# Tuning a nanobody against an HPt domain

The target was an HPt domain-containing protein from Silicimonas, and the sequence used may cover just one domain of it.

Target sequence: MINTNRIDELREEVGPDDLNEVIELFCEEMEETLSTLDQTALQDLPGQLHFLKGSALNLGLDRVSDLCRAEELRLKSDPTVAPDISAIRQAYCDARQILSSL

Starting nanobody: QVQLVESGGGSAQPGGSLRLSCAVSGSLSGLYVVGWFRQAPGKQRELVARIISKIDSPNYADSVKGRFTISRDNGWNTVYLQSNSLKPEDSAVYYCNVRNLFSVDPAEGNYWGQGTQVTVSS

Co-folded model of the target and the binder:
Amino acid sequence: MINTNRIDELREEVGPDDLNEVIELFCEEMEETLSTLDQTALQDLPGQLHFLKGSALNLGLDRVSDLCRAEELRLKSDPTVAPDISAIRQAYCDARQILSSL
Amino acid sequence: QVQLVESGGGSAQPGGSLRLSCAVSGSLSGLYVVGWFRQAPGKQRELVARIISKIDSPNYADSVKGRFTISRDNGWNTVYLQSNSLKPEDSAVYYCNVRNLFSVDPAEGNYWGQGTQVTVSS
């Protein structure tokens, strides 16, 4: 599910000619971060989850953002517990497929 | 917390040139949009030129295309608007704007300068 109101706002912010390239840049940054989450020290994970949460929200990927927020909060309450990265990756893959059909 | 200070405004004759500068202080990271806007008295603020970091492909309003050039230094510490072939219609307060597209908080990621006056005599 994509928040289309947010995509419309983004189009106004960057211009229609650059929208697709901006979306691809967000996705490249998110995919880079997602690819390294398993190898990230627990003390550094909240920052990466915070980045993913913000990027997802800015692209209208509300489920990805919600999952990242939940894991970020869980780590703040117990920094020794590993987050559920596979749920985040699955939500991102689902959303990425929808973004590509726009 | 980013601060923007415009400079380089002033008076010009028709056909003249001015180079506007926007000094950027504070932390910028990730993907951001830098724009020059202008507002003449009694009119709405309008986009003049935009450049997006990492894409580095400028876009211009039709009214200035071919006459104005947006550019920046290598570190994005200063953004310029070279304004050539100036017309009386270009008279306005010119504002620099930075929008951080990765920002979680929209209020934190959208910054405006105080403006610099450009006056082209008729």
């Amino acid at each position: 599910m994509i928040n289309t109101n947010r995509i419309d706002e983004l189009r106004e912010e960057v211009g229609p000619d650059d929208l697709n390239e901006v979306i691809e840049l967000f996705c490249e940054e998110m995919e880079e971060t997602l690819s390294t989450l398993d190898q990230t020290a627990l003390q550094d994970l909240p920052g990466q989850l915070h980045f993913l949460k913000g990027s997802a929200l800015n692209l209208g990927l509300d489920r990805v953002s919600d999952l990242c927020r939940a894991e970020e909060l869980r780590l703040k309450s117990d920094p020794t517990v590993a987050p559920d990265i596979s749920a985040i990756r699955q939500a991102y893959c689902d959303a990425r497929q929808i973004l590509s059909s726009l | 917390q980013v601060q923007l200070v415009e400079s380089g405004g002033g008076s010009a004759q028709p056909g003249g040139s001015l180079r506007l500068s926007c000094a950027v202080s504070g932390s910028l990271s990730g993907l951001y949009v830098v724009g020059w806007f202008r507002q003449a008295p009694g009119k709405q603020r309008e986009l003049v030129a935009r450049i997006i970091s990492k894409i580095d492909s400028p876009n211009y309003a039709d009214s200035v295309k071919g006459r104005f050039t947006i550019s920046r230094d290598n570190g994005w510490n200063t953004v310029y608007l070279q304004s050539n072939s100036l017309k009386p219609e270009d008279s306005a307060v010119y504002y620099c704007n930075v929008r951080n597209l990765f920002s979680v908080d929209p209020a934190e990621g959208n910054y405006w300068g105080q403006g610099t006056q450009v006056t082209v005599s008729s």

All structures and changes in binding described here were computed, and none was checked by experiment. Numbering runs sequentially along each chain, with no antibody scheme, and residues belong to the nanobody unless labelled as the target's.

The starting design sat against a helical surface of mixed acidic and hydrophobic residues. In CDR2, R50 lay against target V14 and hydrogen-bonded to its backbone, I52 touched target V14, D18 and V22, I55 met target E21 and L25, and N59 hydrogen-bonded to target D18.

In CDR3, R99 formed a salt bridge with target E13, L101 covered target L10, V14 and F26, and V104 reached target H50 and G54. The backbones of L101 and S103 hydrogen-bonded to target N58. F102 and CDR1's L31 also leaned on target F26.

A script made each mutant from the parent sequence, meaning the best design up to that point.

## 1. S57->R/F102->W

The S57->R/F102->W mutant was predicted to bind better than the starting design. S57 had only grazed target D18, whereas arginine formed salt bridges with target D18 and E21. Tryptophan kept the contact with target F26 and stretched its larger ring to target E29. Either change could have helped, and both entered the parent sequence.

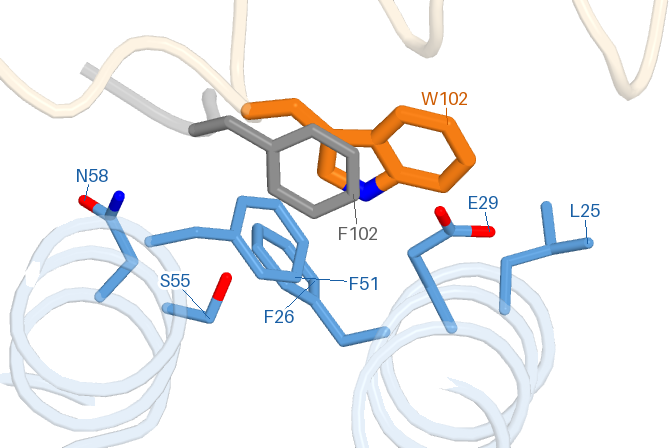
F102->W near target F26 and E29, with the old side chain in gray, the new one in orange and target residues in blue. The close-ups each come from a single predicted structure, whose polar contacts are dashed; the text counts only contacts that most of the models share.

## 2. I55->F/R57->N

Predicted affinity fell with I55->F/R57->N. Phenylalanine retained isoleucine's contacts with target D18 and E21 and added target V22, while the short, neutral N57 lost both salt bridges and merely brushed target D18. The ring may have fitted awkwardly despite its extra contact, but its effect could not be separated from that of N57.

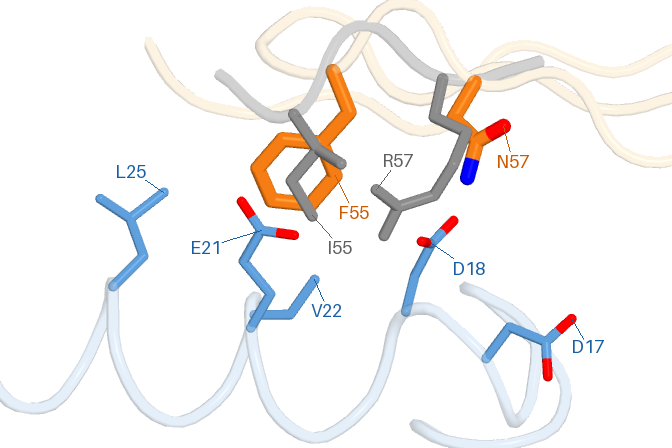
I55->F/R57->N beside target D18, E21 and V22.

## 3. L101->K/S103->T/V104->R

With L101->K/S103->T/V104->R in CDR3, predicted binding was far weaker. In the parent sequence, L101 had rested on target F26, S103 had skimmed target N58, and V104 had lain against target H50 and F51. The mutant could not be placed reliably. Putting long, positive side chains where hydrophobic ones had met aromatic rings was a plausible cause.

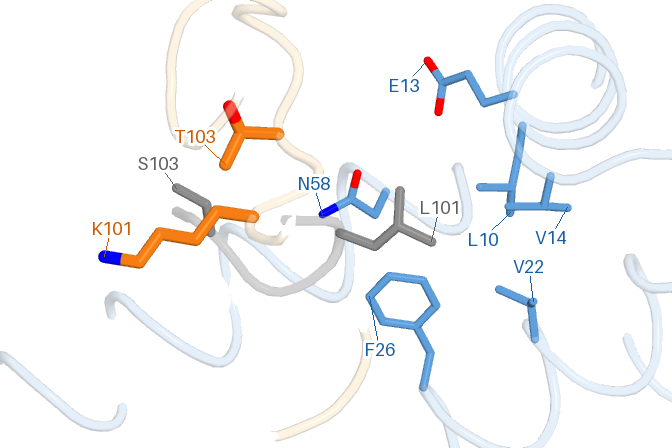
L101->K/S103->T with target L10, V14, F26 and N58.

## 4. I52->V/I55->R/V104->F

The I52->V/I55->R/V104->F mutant was far inferior by the score, and its position on the target was uncertain. The mutations shortened the side chain against target V14 and D18, added charge beside target D18 and E21, and added bulk at target H50 and F51. Arginine might seem suited to those acids, but any benefit failed to rescue this combination.

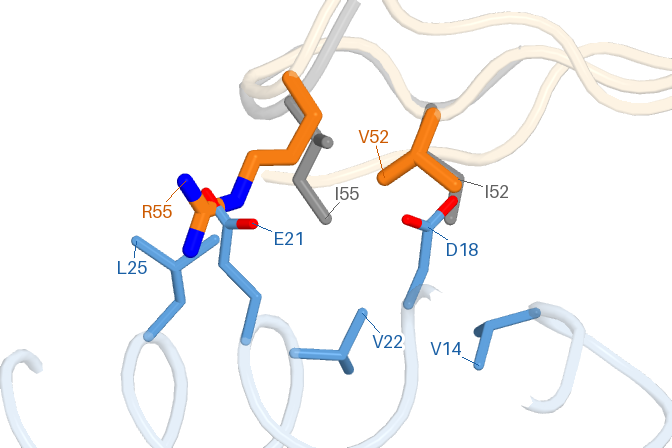
I52->V/I55->R overlaid on the parent sequence's pose, near target V14, D18 and E21.

## 5. R50->L/R57->E

R50->L/R57->E sent predicted affinity sharply down. R50 had hydrogen-bonded to the backbone of target E12 and E13 and pressed on target V14. Leucine, whose side chain cannot donate hydrogen bonds, hardly reached that patch. Meanwhile, E57 put a negative charge beside target D18 and E21, probably turning attraction into repulsion. A new contact between I52 and target V22 did not compensate.

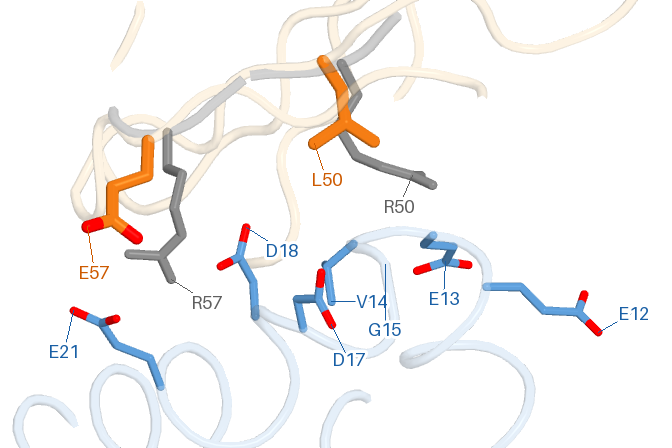
R50->L/R57->E alongside target E12, E13, V14, D18 and E21.

## 6. V33->G/R50->K

The V33->G/R50->K mutant was predicted to bind worse. Lysine preserved the charge and the hydrogen bond to the backbone of target E13, but lost the contacts with target E12 and V14. Glycine removed CDR1's light touch on target E13 and V14, and R99 stopped packing against target E13. Arginine's broad, flat tip may have mattered beyond its charge, though G33 could also have contributed.

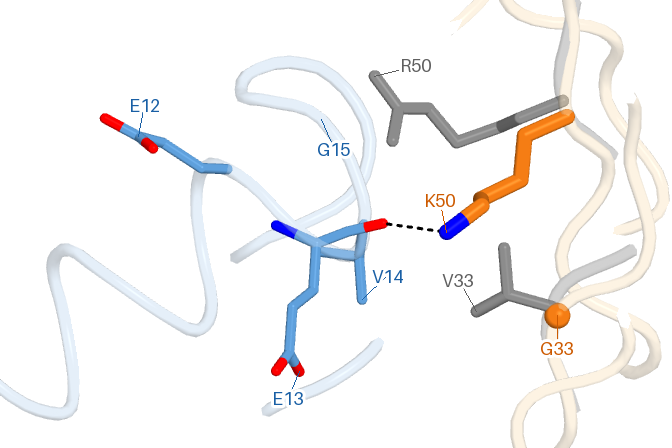
V33->G/R50->K next to target E12, E13, V14 and G15.

## 7. R99->I/L101->E

Predicted affinity rose with R99->I/L101->E. R99 had paired with target E13 but also sat near the positive target R6. Isoleucine gave up both charge interactions while staying against target E13. E101 gained a salt bridge to target R6 and contact with target L10, and kept leucine's contacts with target F26 and N58.

A better charge match around target R6 seemingly outweighed E101's closeness to the acidic target E13 and L31's lost contact with target L25. Both mutations joined the parent sequence.

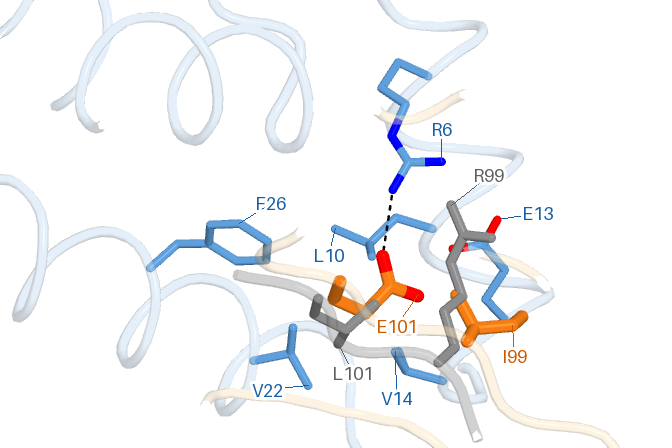
R99->I/L101->E among target R6, L10, E13 and F26.

## 8. L31->Y/I55->S/E101->D

For L31->Y/I55->S/E101->D, predicted binding was much weaker, and no dependable pose emerged. Tyrosine enlarged a residue lying on target F26, while serine removed most of the side chain that had covered target D18, E21 and L25. Aspartate, one carbon shorter than glutamate, may have struggled to reach target R6. Any of these could have unsettled the interface.

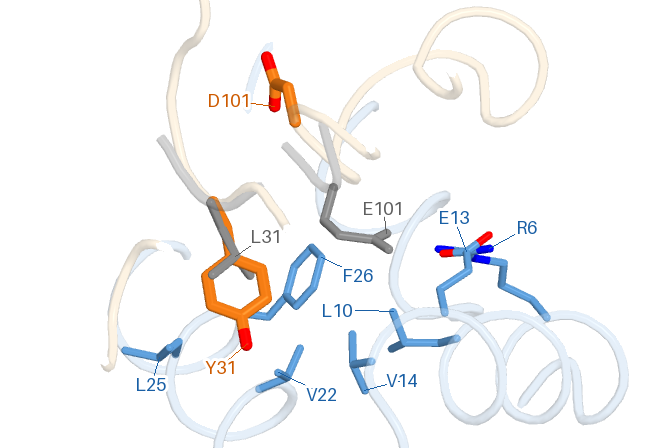
L31->Y/E101->D superimposed on the parent sequence's pose, with target R6, L25 and F26.

## 9. R50->H/S103->Q

The R50->H/S103->Q mutant was predicted to bind far worse, and the nanobody shifted. Histidine still touched target V14 but lacked arginine's bonds to the backbone of target E12 and E13. Q103 lost the backbone hydrogen bond to target N58. Although L31 regained target L25, E101 parted from target R6 and L10, suggesting that the disturbance spread beyond the mutated sites.

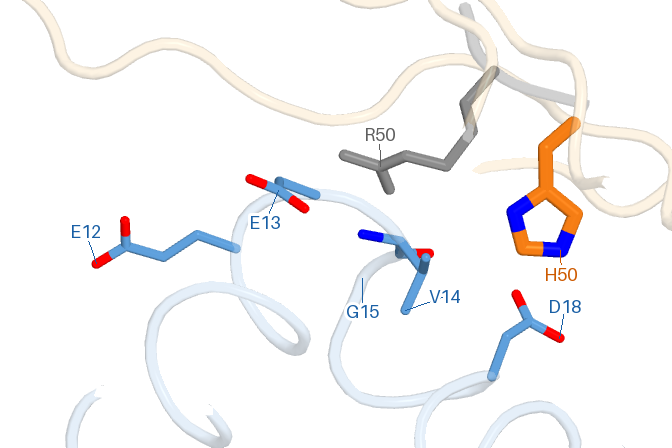
R50->H facing target E12, E13 and V14.

## 10. R50->W/I52->P

R50->W/I52->P proved greatly inferior by the score and gave no trustworthy arrangement. Tryptophan was unlikely to reproduce arginine's hydrogen bonds to the backbone of target E12 and E13. Proline, replacing the isoleucine against target V14 and D18, restricts backbone geometry and may have distorted CDR2.

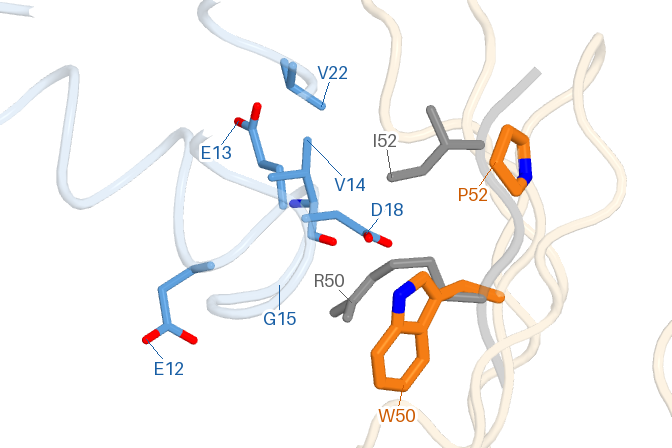
R50->W/I52->P laid over the parent sequence's pose, beside target E13, V14 and D18.

## 11. Y32->F/R57->S/S103->R

With Y32->F/R57->S/S103->R, predicted binding was stronger. Position 32 in CDR1 made no lasting target contact before or after, and returning to S57 surrendered the salt bridges to target D18 and E21. R103 kept the backbone hydrogen bond to target N58 and added packing against that residue, though it brought positive charge near target R6.

The contacts did not fully explain the gain, but the salt bridges from position 57 appeared dispensable in this setting. All three mutations passed into the parent sequence.

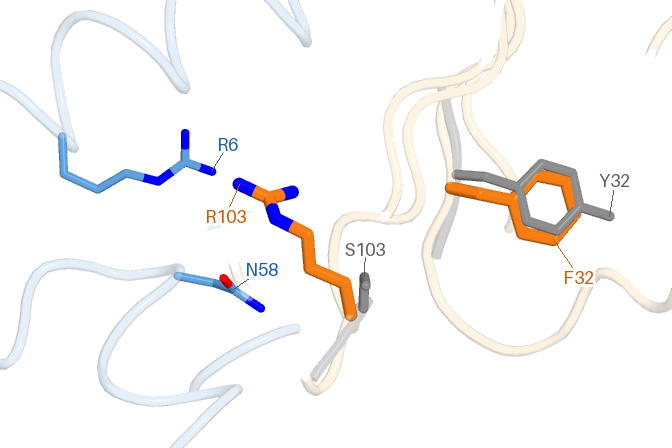
Y32->F/S103->R shown with target R6 and N58.

## 12. E101->L/W102->R

The E101->L/W102->R mutant was inferior by the score. Leucine nestled against target E13, V14 and F26 but lost the salt bridge to target R6 and the backbone bond to target N58. R102 stayed on target F26 and paired with target E29.

Further salt bridges linked K54 to target E29 and R103 to target E13, while I55 left target D18 and V104 left target H50. The added charge pairs apparently did not make up for what was lost.

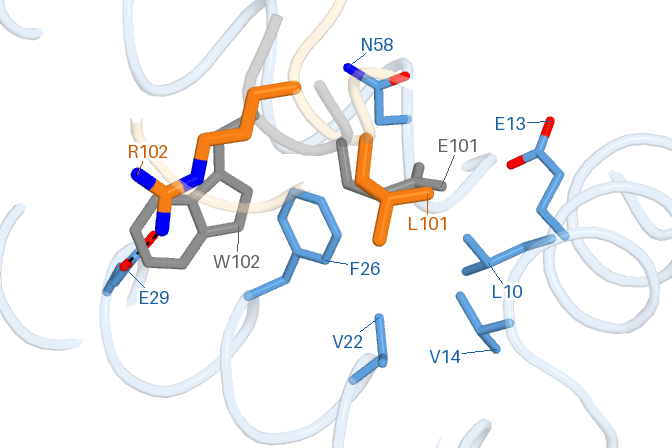
E101->L/W102->R amid target E13, V14, F26 and E29.

## 13. I52->E/R103->G

Predicted affinity fell steeply with I52->E/R103->G, and the model could not settle on a binding position. I52 had lain against target V14 and D18, so glutamate would have faced a hydrophobic residue and a like charge. Glycine removed the side chain beside target N58 and may also have loosened CDR3.

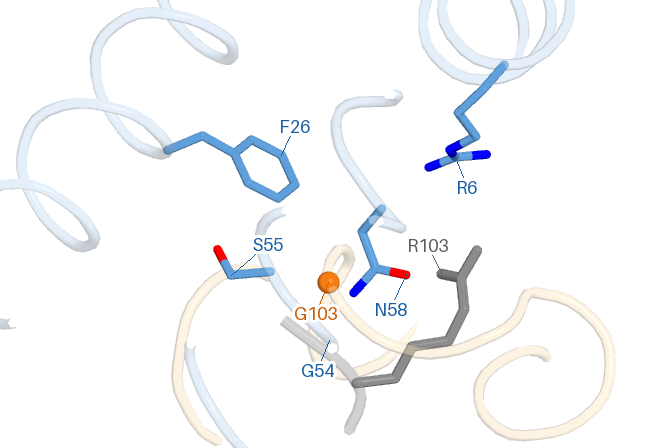
R103->G mapped onto the parent sequence's pose, near target R6, G54 and N58.

## 14. L31->P/I52->L/R103->Y

The L31->P/I52->L/R103->Y mutant was predicted to bind much worse. L31 had touched target F26, I52 target V14 and D18, and R103 target N58. With no reliable structure, the new contacts were unknown. Proline might have bent CDR1, or leucine's different branching or tyrosine's ring might have fitted poorly.

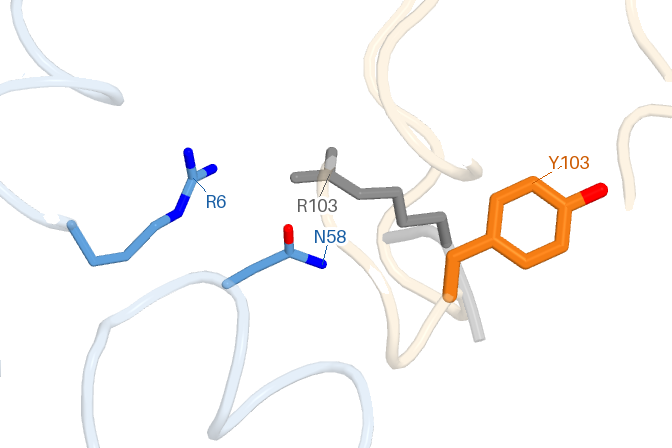
R103->Y beside target R6 and N58.

## 15. N59->S/I99->N

After N59->S/I99->N, predicted binding was far weaker, and the nanobody's placement became doubtful. N59 in CDR2 had made only glancing contact with target D17, whereas I99 had sat against target E13. That made the loss of a hydrophobic side chain at 99 the likelier cause, though it was not tested alone.

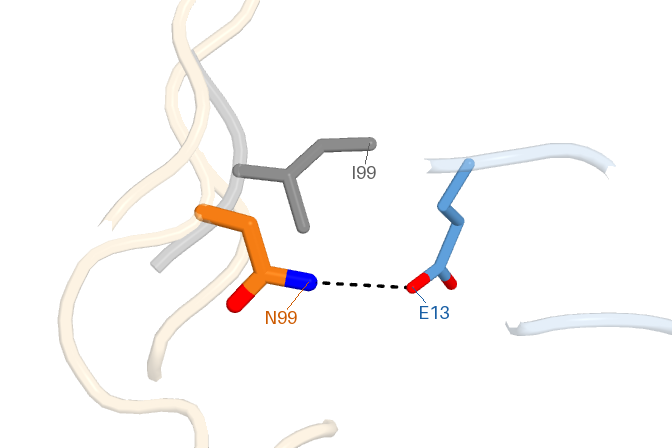
I99->N next to target E13.

## 16. L31->V/E101->D/R103->T

L31->V/E101->D/R103->T was far inferior by the score, and the pose moved. Position 31 traded target F26 for target L25. D101 lost the salt bridge to target R6 and the contact with target F26, neither D101 nor T103 kept a backbone bond to target N58, and W102 slipped off target E29. The shorter side chains may have been unable to span the original site.

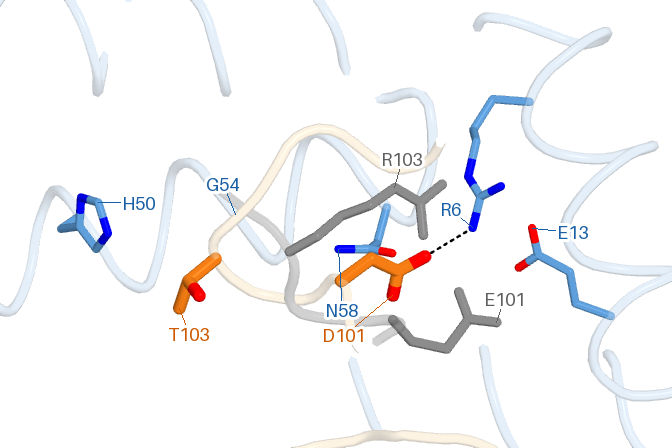
E101->D/R103->T near target R6, H50 and N58, with the previous nanobody overlaid on the mutant's pose.

## 17. R50->K/P106->H

R50->K/P106->H brought a large fall in predicted affinity. Lysine stayed against target V14, but its hydrogen bond moved from the backbone of target E13 to that of target V14. In CDR3, histidine lost proline's contact with the hydrophobic target L57. E101 also lost its salt bridge to target R6, and I55 left target D18, hinting at a poorer fit across both loops despite a new pairing of K54 with target E29.

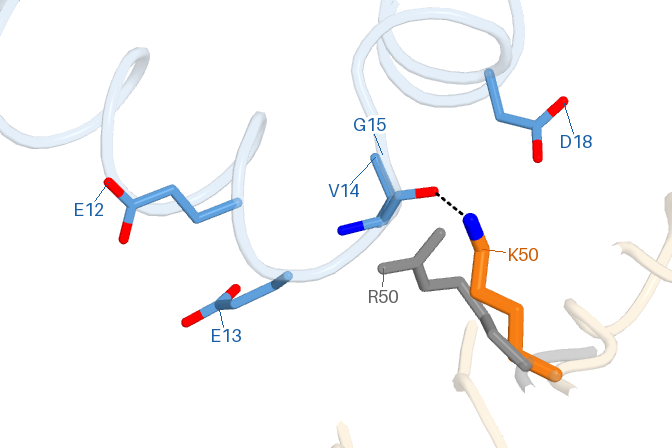
R50->K by target E13, V14 and G15.

## 18. V33->I/I99->R/W102->F

The V33->I/I99->R/W102->F mutant was predicted to bind far worse. I33 made fuller contact with target E13 and V14, and F102 kept target F26 while exchanging target E29 for target N58. R99 recovered its salt bridge to target E13 but again approached target R6, and E101 lost both target R6 and F26. Arginine may have disrupted the local charge pairing, outweighing gains such as K54's salt bridge to target E29.

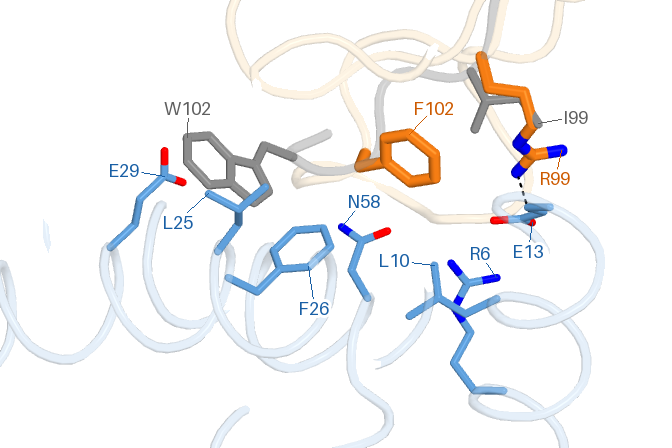
I99->R/W102->F with target R6, E13, F26, E29 and N58.

## The final design

Mutant 11 was the best overall, with a confidently modelled interface and far stronger predicted binding than the start. It carried Y32->F/R99->I/L101->E/F102->W/S103->R, with position 57 back at its original serine.

Final sequence: QVQLVESGGGSAQPGGSLRLSCAVSGSLSGLFVVGWFRQAPGKQRELVARIISKIDSPNYADSVKGRFTISRDNGWNTVYLQSNSLKPEDSAVYYCNVINEWRVDPAEGNYWGQGTQVTVSS

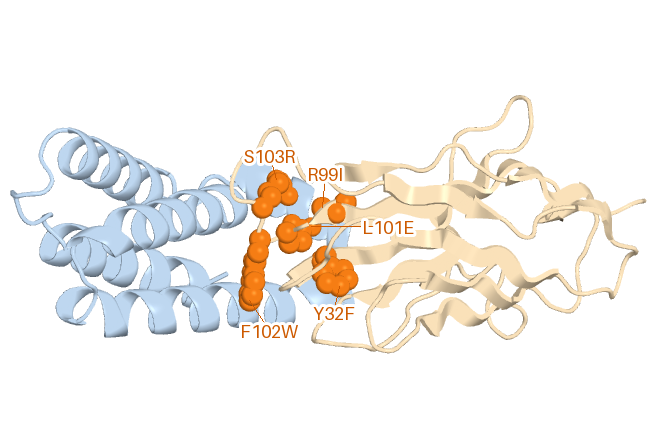
The final complex, with the target in pale blue, the nanobody in pale orange and side chains that differ from the start as orange spheres.

## What this target wants from a binder

Because mutations always came in groups, preferences at single positions are inferences. In CDR2, the predictions favored arginine at 50, bonding to the backbone of target E13, and hydrophobic isoleucines at 52 and 55, covering target V14, D18, E21 and L25. Every mutant that altered one of these fared worse. Position 57 did not need a salt bridge.

In CDR3, they favored an uncharged, hydrophobic I99 beside a glutamate at 101, long enough to reach target R6 while lying on target F26. The large aromatic W102 covered target F26 and E29, with CDR1's L31 also on target F26. The backbones of E101 and R103 held target N58, and the compact, nonpolar V104 and P106 met target H50 and L57.

The predictions argued against acids facing target D18 and E21, positive charge at 99 or 101, and new prolines at 31 or 52. Even lysine at 50 and aspartate at 101 appeared only in poorer mutants, suggesting that this surface needs the fitting length and shape as well as the matching charge.